Designing a minibinder against 4-oxalocrotonate tautomerase

A protein surface that mixes greasy and charged side chains poses a chemical problem: a binder must cover nonpolar groups without stranding charges away from water. This largely helical site on 4-oxalocrotonate tautomerase is such a surface, with leucine, isoleucine and valine lying among lysines and glutamates.

The target sequence is: MPLVAIDVSNKISKKMEVSLMKSVYVIIKEVFSLSDQDISIRLTVHETHRFSINIQEDVQNSLDTIISIDCFPGRSIETKKLLFNKIFTSLELLGIPRNTIKIVLREISKDDWGL

The starting binder, 90 residues long, is: SIEIDYALIEVLIDFMIAEYPDARPELKEIKRQFRIAHKRGESLNKVIRLLKQLLQKFKEKGGTYSDRQLVRSLKKLIREVEELQRKIAS

All structures and effects here come from a computed assessment of the interface, not from measurement. Each round makes one mutation in the baseline, meaning the best binder so far, and is judged against it.

Round 1 changes Lys76 to Ile in binder helix 4, where the lysine rests against target Leu93. The variant is predicted to bind better and becomes the baseline. Ile76 touches target Glu92 as well as Leu93, and contacts shift elsewhere, with binder Ile4 leaving target Ile27 for Val26 and Lys29. A compact, uncharged side chain probably covers the leucine better than a flexible, charged one.

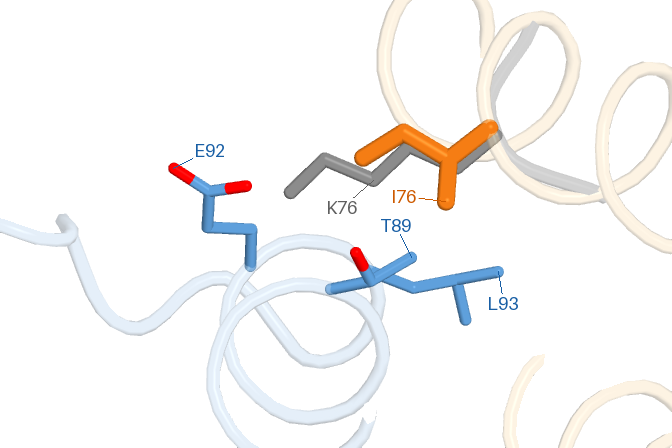
Lys76 to Ile, with the old side chain gray, the new one orange, and target Thr89, Glu92 and Leu93 blue. Only one of the repeated predictions is pictured each time, with dashes for its possible hydrogen bonds; the text follows the consensus of the predictions, so the two can differ.

Round 2 changes Ala18 to Ser in helix 1. The alanine touches target Lys15 and hydrogen bonds to it through the backbone. The prediction is essentially unchanged, so Ala18 stays. Serine loses the packing but keeps the bond, which suggests that the packing contributes little.

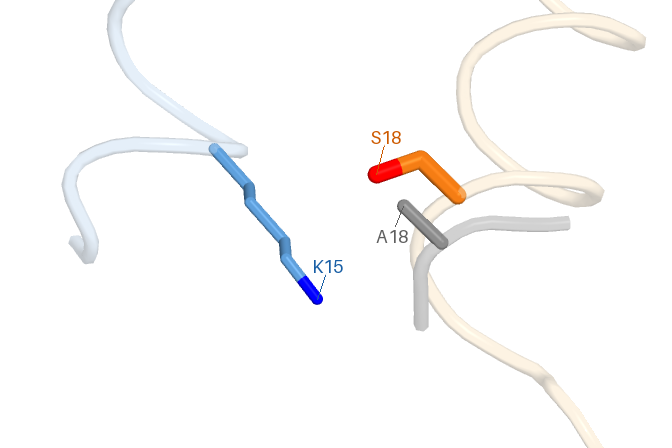
Ala18 to Ser, beside target Lys15.

Round 3 takes Ile4 to Gly in helix 1, removing a side chain that lies against target Val26, Lys29 and Glu30. This design comes out far ahead in the prediction and is carried forward. Gly4 only grazes target Val26 and Glu30, but binder Ser1 gains a backbone hydrogen bond to target Glu30, and binder Leu12 reaches target Ser90. Removing bulk may let the helix settle more closely, outweighing glycine's usual cost to helix stability.

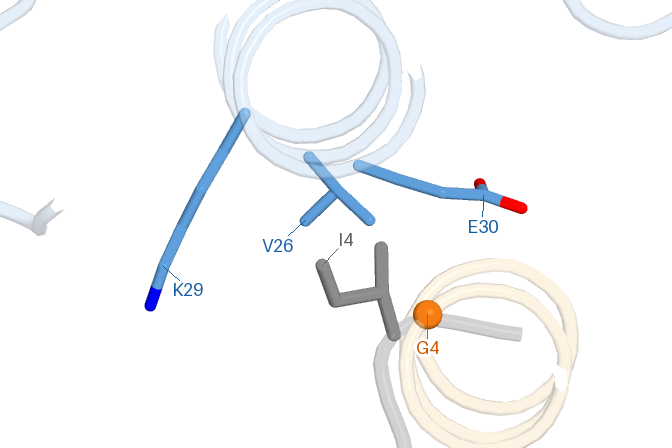
Ile4 to Gly, with target Val26, Lys29 and Glu30.

In round 4 the mutation is Ile76 to Arg, at the helix 4 contact with target Glu92 and Leu93. It underperforms badly in silico, and Ile76 stays. Arginine touches both residues but forms no salt bridge with the glutamate, while binder Phe15, Ser73 and Glu80 lose their packing against target Lys15, Leu93 and Thr89, respectively. The long, charged side chain seems to disturb the wider fit.

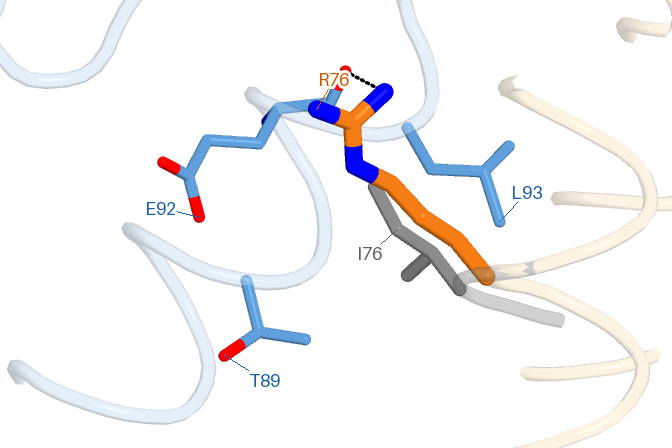
Ile76 to Arg, near target Thr89, Glu92 and Leu93.

Round 5 changes Ile76 to Phe, putting an aromatic ring where isoleucine meets target Glu92 and Leu93. The variant is predicted to bind far worse and is dropped. Phenylalanine has the same partners, so the contacts do not explain the loss, though evidently being hydrophobic is not enough.

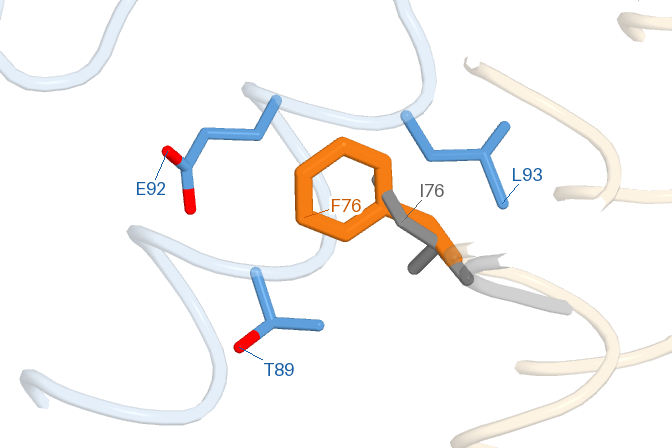
Ile76 to Phe, with target Thr89, Glu92 and Leu93.

Round 6 takes Leu8 to Lys in helix 1, where the leucine sits against target Ser23 and Ile27. The design comes out far behind in the prediction, so Leu8 is kept. Lys8 retains target Ile27, loses Ser23 and lies close to target Lys86, while binder Phe15 loses target Lys15. Charge repulsion and poorer nonpolar packing are both plausible causes.

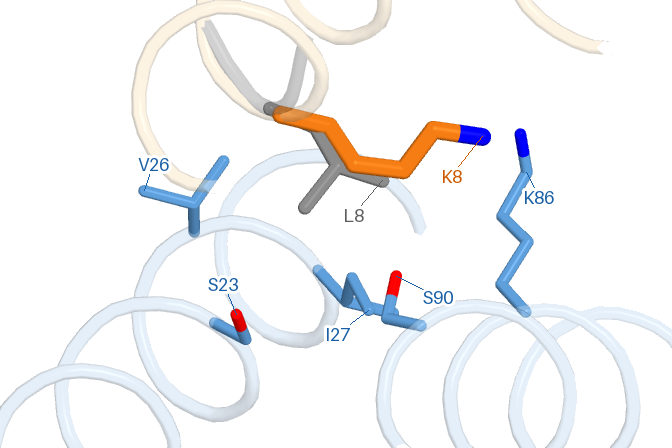
Leu8 to Lys, among target Ser23, Val26, Ile27, Lys86 and Ser90.

Round 7 changes Val11 to Pro, at a helix 1 position that touches target Lys22. The two designs perform about equally in silico, and the baseline stands. Proline keeps that contact. Target Glu30 loses both its hydrogen bond with binder Ser1 and its unfavorable closeness to binder Asp5, changes that may offset each other. Proline usually disrupts helices, so this tolerance should not be generalized.

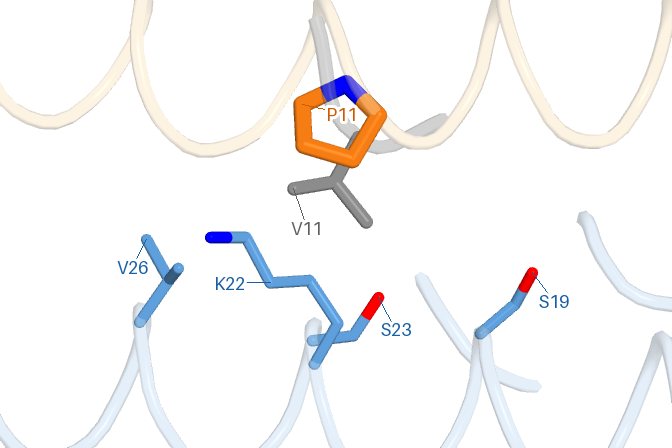
Val11 to Pro, with target Ser19, Lys22, Ser23 and Val26.

Round 8 tries Ile76 to Met, again replacing the branched side chain that covers target Glu92 and Leu93. Predicted binding is far worse, and isoleucine remains. Methionine keeps both partners and even adds target Thr89, so lost contacts are not the explanation. Its flexible chain may cost more to hold in place.

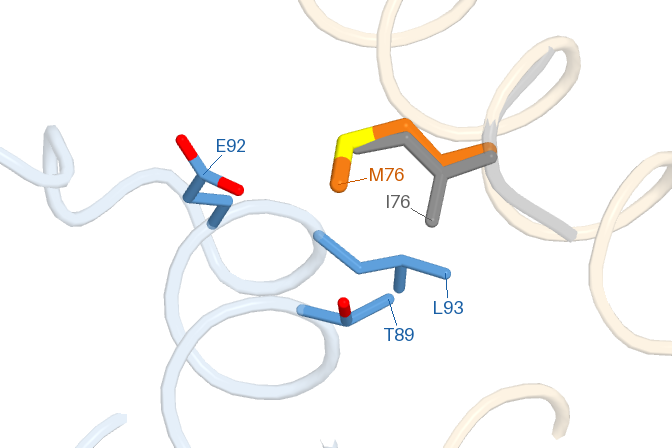
Ile76 to Met, beside target Thr89, Glu92 and Leu93.

Round 9 changes Ile76 to Lys, returning the starting residue to the spot beside target Glu92 and Leu93. It underperforms by a wide margin in silico and is not kept. Lysine touches both, but binder Leu12 loses target Ser90 and binder Ser73 no longer packs against target Leu93. Lys, Arg, Met and Phe all extend farther than Ile and lack its branch at the beta carbon, so compact shape is probably what this position rewards.

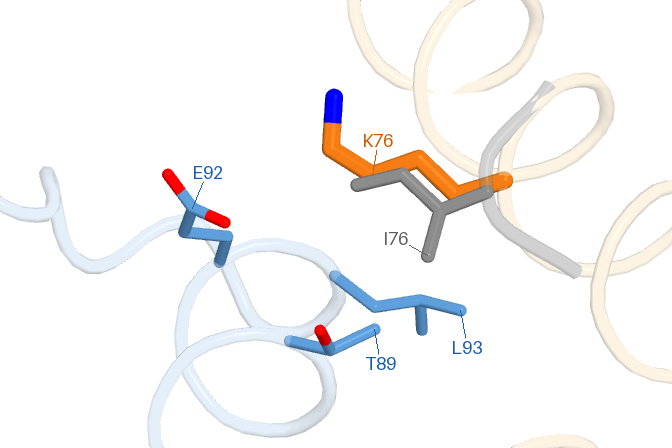
Ile76 to Lys, near target Thr89, Glu92 and Leu93.

Round 10 takes Leu12 to Ile in helix 1, where the leucine contacts target Ser90 and Leu93. The isomer falls far behind in the prediction, and Leu12 stays. Ile12 trades target Ser90 for Leu94, and binder Met16, Ser73 and Leu77 all lose their packing against target Leu93. Moving the branch toward the backbone apparently unsettles the whole cluster around that leucine.

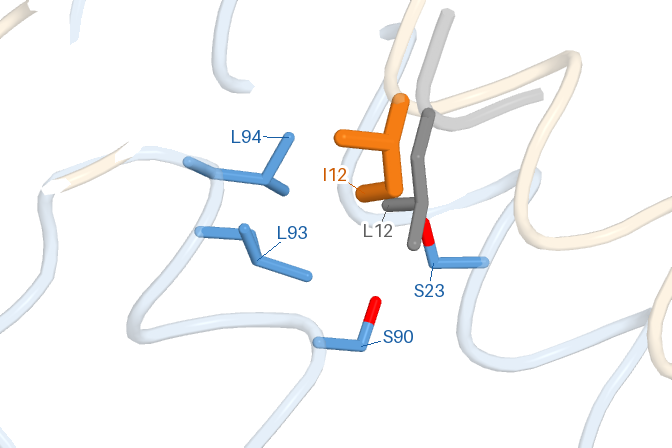
Leu12 to Ile, with target Ser23, Ser90, Leu93 and Leu94.

Round 11 changes Ser73 to Val in helix 4. The serine touches target Leu93 and hydrogen bonds to its backbone. The variant is predicted to bind far worse and is set aside. Valine still touches the leucine but has no hydroxyl, making the missing hydrogen bond the likely cause.

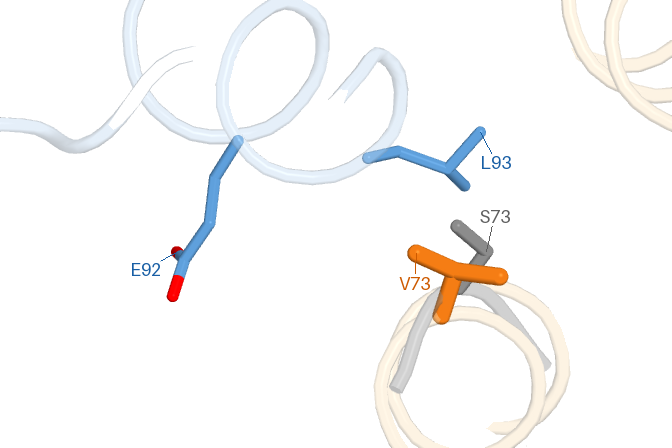
Ser73 to Val, beside target Glu92 and Leu93.

In round 12 the mutation is Gly4 to Asn, where helix 1 only brushes target Val26 and Glu30. It strongly underperforms in silico, leaving glycine in place. Asn4 rests against target Glu30, and binder Ser73 loses its packing with target Leu93. Since polar Asn and nonpolar Ile both trail Gly, the problem is probably bulk.

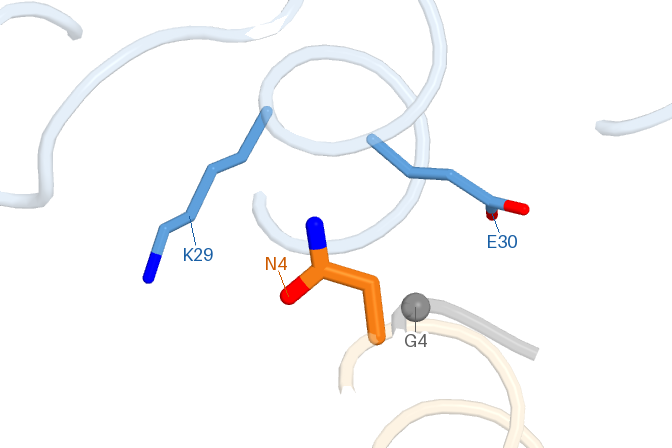
Gly4 to Asn, with target Lys29 and Glu30.

Round 13 takes Phe15 to Ser, removing a helix 1 ring that spans target Lys15, Met16, Ser19 and Leu94. The design is predicted to bind worse, so Phe15 is retained. Ser15 hydrogen bonds to target Ser19, and the contacts around target Glu30 rearrange. A small polar contact seems unable to replace the ring's broad coverage.

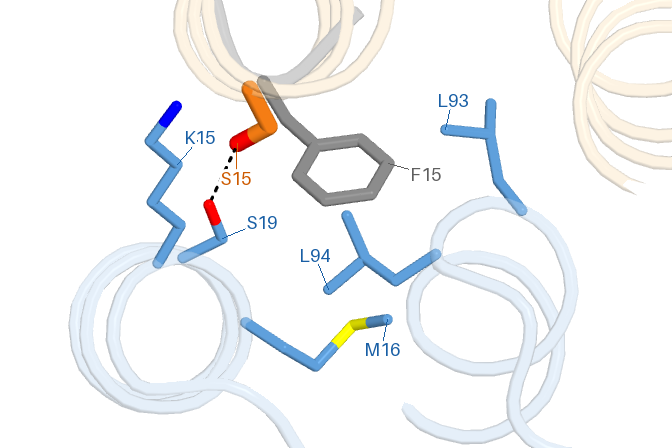
Phe15 to Ser, among target Lys15, Met16, Ser19, Leu93 and Leu94.

Round 14 changes Glu80 to Met in helix 4, where the glutamate lies against target Thr89. The variant outperforms the baseline in silico and takes its place. Met80 has the same partner, so the contacts alone do not explain the gain. A neutral side chain may be easier to shield from water beside the threonine than a carboxylate is.

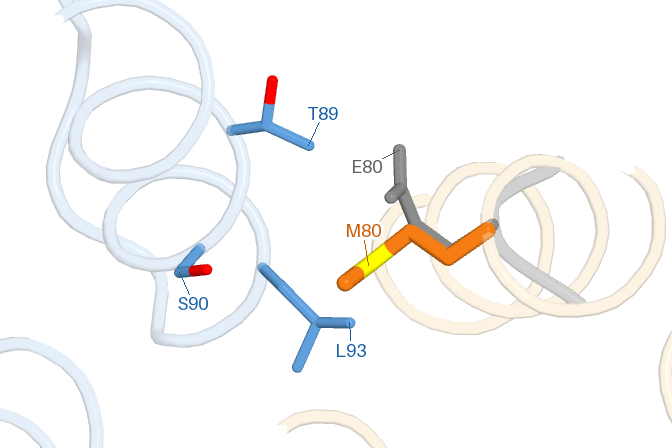
Glu80 to Met, near target Thr89, Ser90 and Leu93.

Round 15 tries Arg79 to Tyr, at a helix 4 position in only glancing contact with target Thr89. The prediction comes out about level, and Arg79 stays. Tyrosine finds no lasting partner on the target, although binder Leu12 picks up target Leu94. Position 79 probably lies at the margin of the interface.

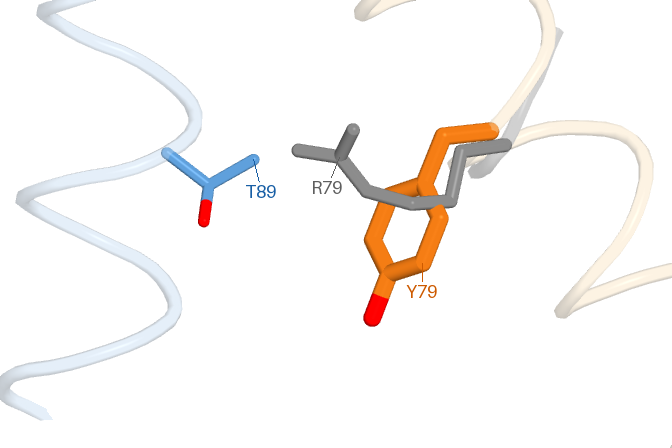
Arg79 to Tyr, beside target Thr89.

Round 16 changes Ser1 to Tyr in the binder's N-terminal loop, where serine makes a backbone hydrogen bond to target Glu30. Predicted binding hardly moves, and the baseline holds. Tyr1 gives up the bond and lies against target Glu30, Val31 and Leu82, while binder Leu12 gains target Leu94. The added packing may simply balance the lost bond.

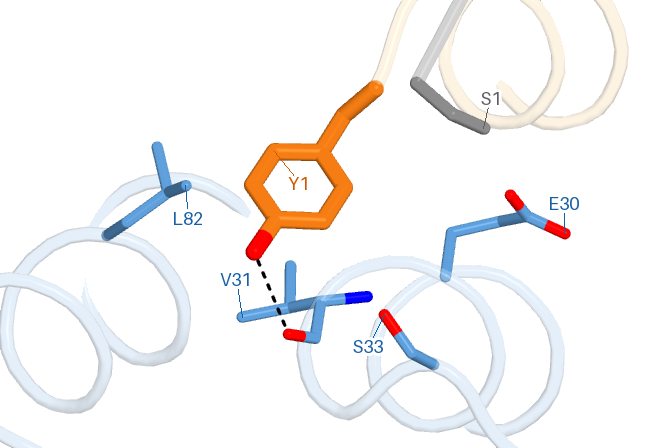
Ser1 to Tyr, with target Glu30, Val31, Ser33 and Leu82.

Round 17 repeats Ser73 to Val, now with binder Met80 present and the serine still bonded to the backbone of target Leu93. The variant comes out far behind in the prediction and is discarded. Valine keeps the packing but loses the bond, and a new contact between binder Leu12 and target Leu94 does not rescue it. The same result in two backgrounds strengthens the case for the hydroxyl.

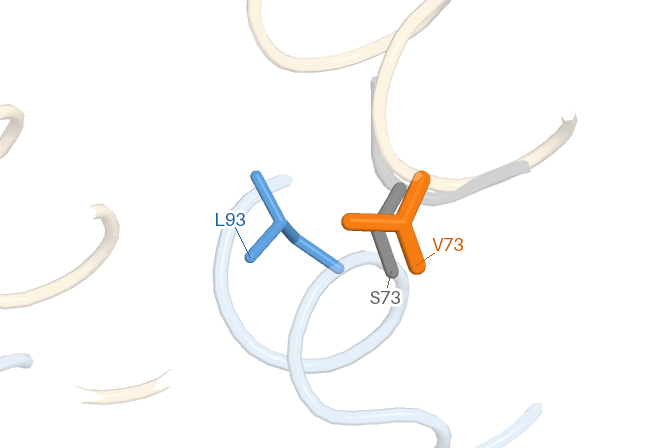
Ser73 to Val, next to target Leu93.

Round 18 takes Arg72 to Lys, at a helix 4 position with no consistent target contact. The designs are roughly tied in silico, so Arg72 remains. Lysine does not engage the target either and keeps the positive charge, which presumably leaves the interface undisturbed.

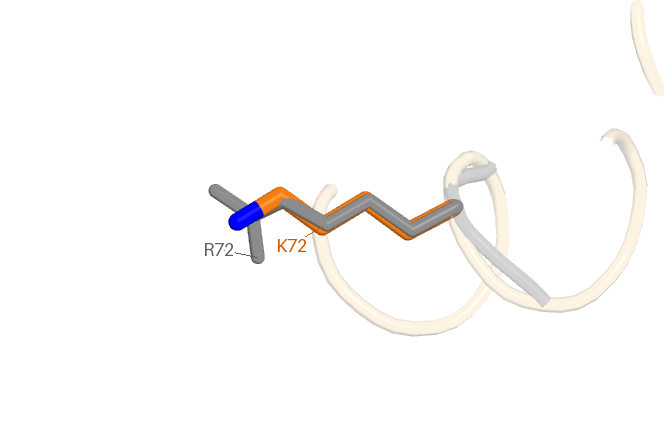
Arg72 to Lys, with no target residue near enough to be drawn.

Round 19 changes Phe15 to Tyr, adding a hydroxyl to the helix 1 ring that covers target Lys15, Met16, Ser19 and Leu94. It is predicted to bind about as well, and Phe15 stays. Tyrosine keeps those contacts and hydrogen bonds to the backbone of target Leu94, while binder Ser1 gains packing against target Glu30. The ring likely does the work, with the new bond only repaying the hydroxyl's loss of water.

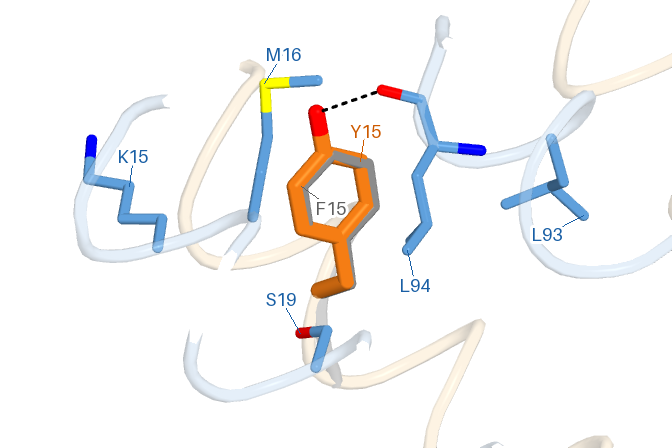
Phe15 to Tyr, among target Lys15, Met16, Ser19, Leu93 and Leu94.

The best design overall carries Ile4 to Gly, Lys76 to Ile and Glu80 to Met. It is predicted to bind far better than the start, and its interface is modelled with confidence.

Its sequence is: SIEGDYALIEVLIDFMIAEYPDARPELKEIKRQFRIAHKRGESLNKVIRLLKQLLQKFKEKGGTYSDRQLVRSLKILIRMVEELQRKIAS

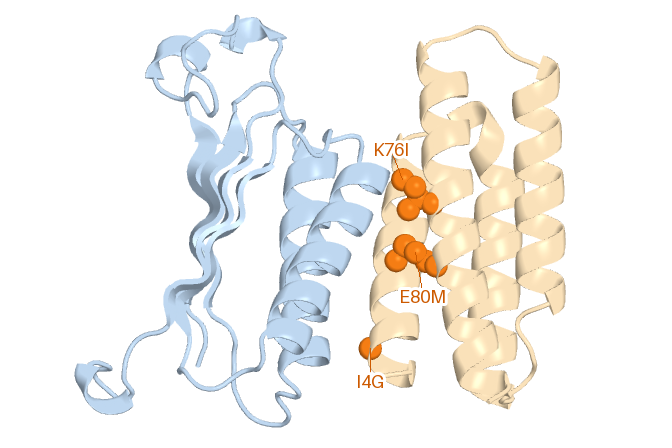
The final complex, with the target pale blue, the binder pale orange and the side chains that differ from the start as orange spheres.

The predictions favor a binder that surrounds target Leu93 from helices 1 and 4, using its own Leu12, Met16, Ser73, Ile76 and Leu77. Shape appears to matter here as well as polarity: binder position 12 prefers leucine to its isomer, 76 prefers compact, branched isoleucine, and 73 prefers a serine that can bond to the target backbone. Nearby, methionine suits position 80, against target Thr89, better than glutamate does.

Along binder helix 1, the predictions favor glycine at 4, nonpolar leucine at 8 against target Ser23 and Ile27, and an aromatic ring, Phe or Tyr, at 15. Binder positions 1, 11, 18, 72 and 79 tolerate the one substitution tried at each. The changes to avoid are bulk at 4, a positive charge at 8 near target Lys86, beta branching at 12, loss of the ring at 15 or the hydroxyl at 73, and long or aromatic side chains at 76.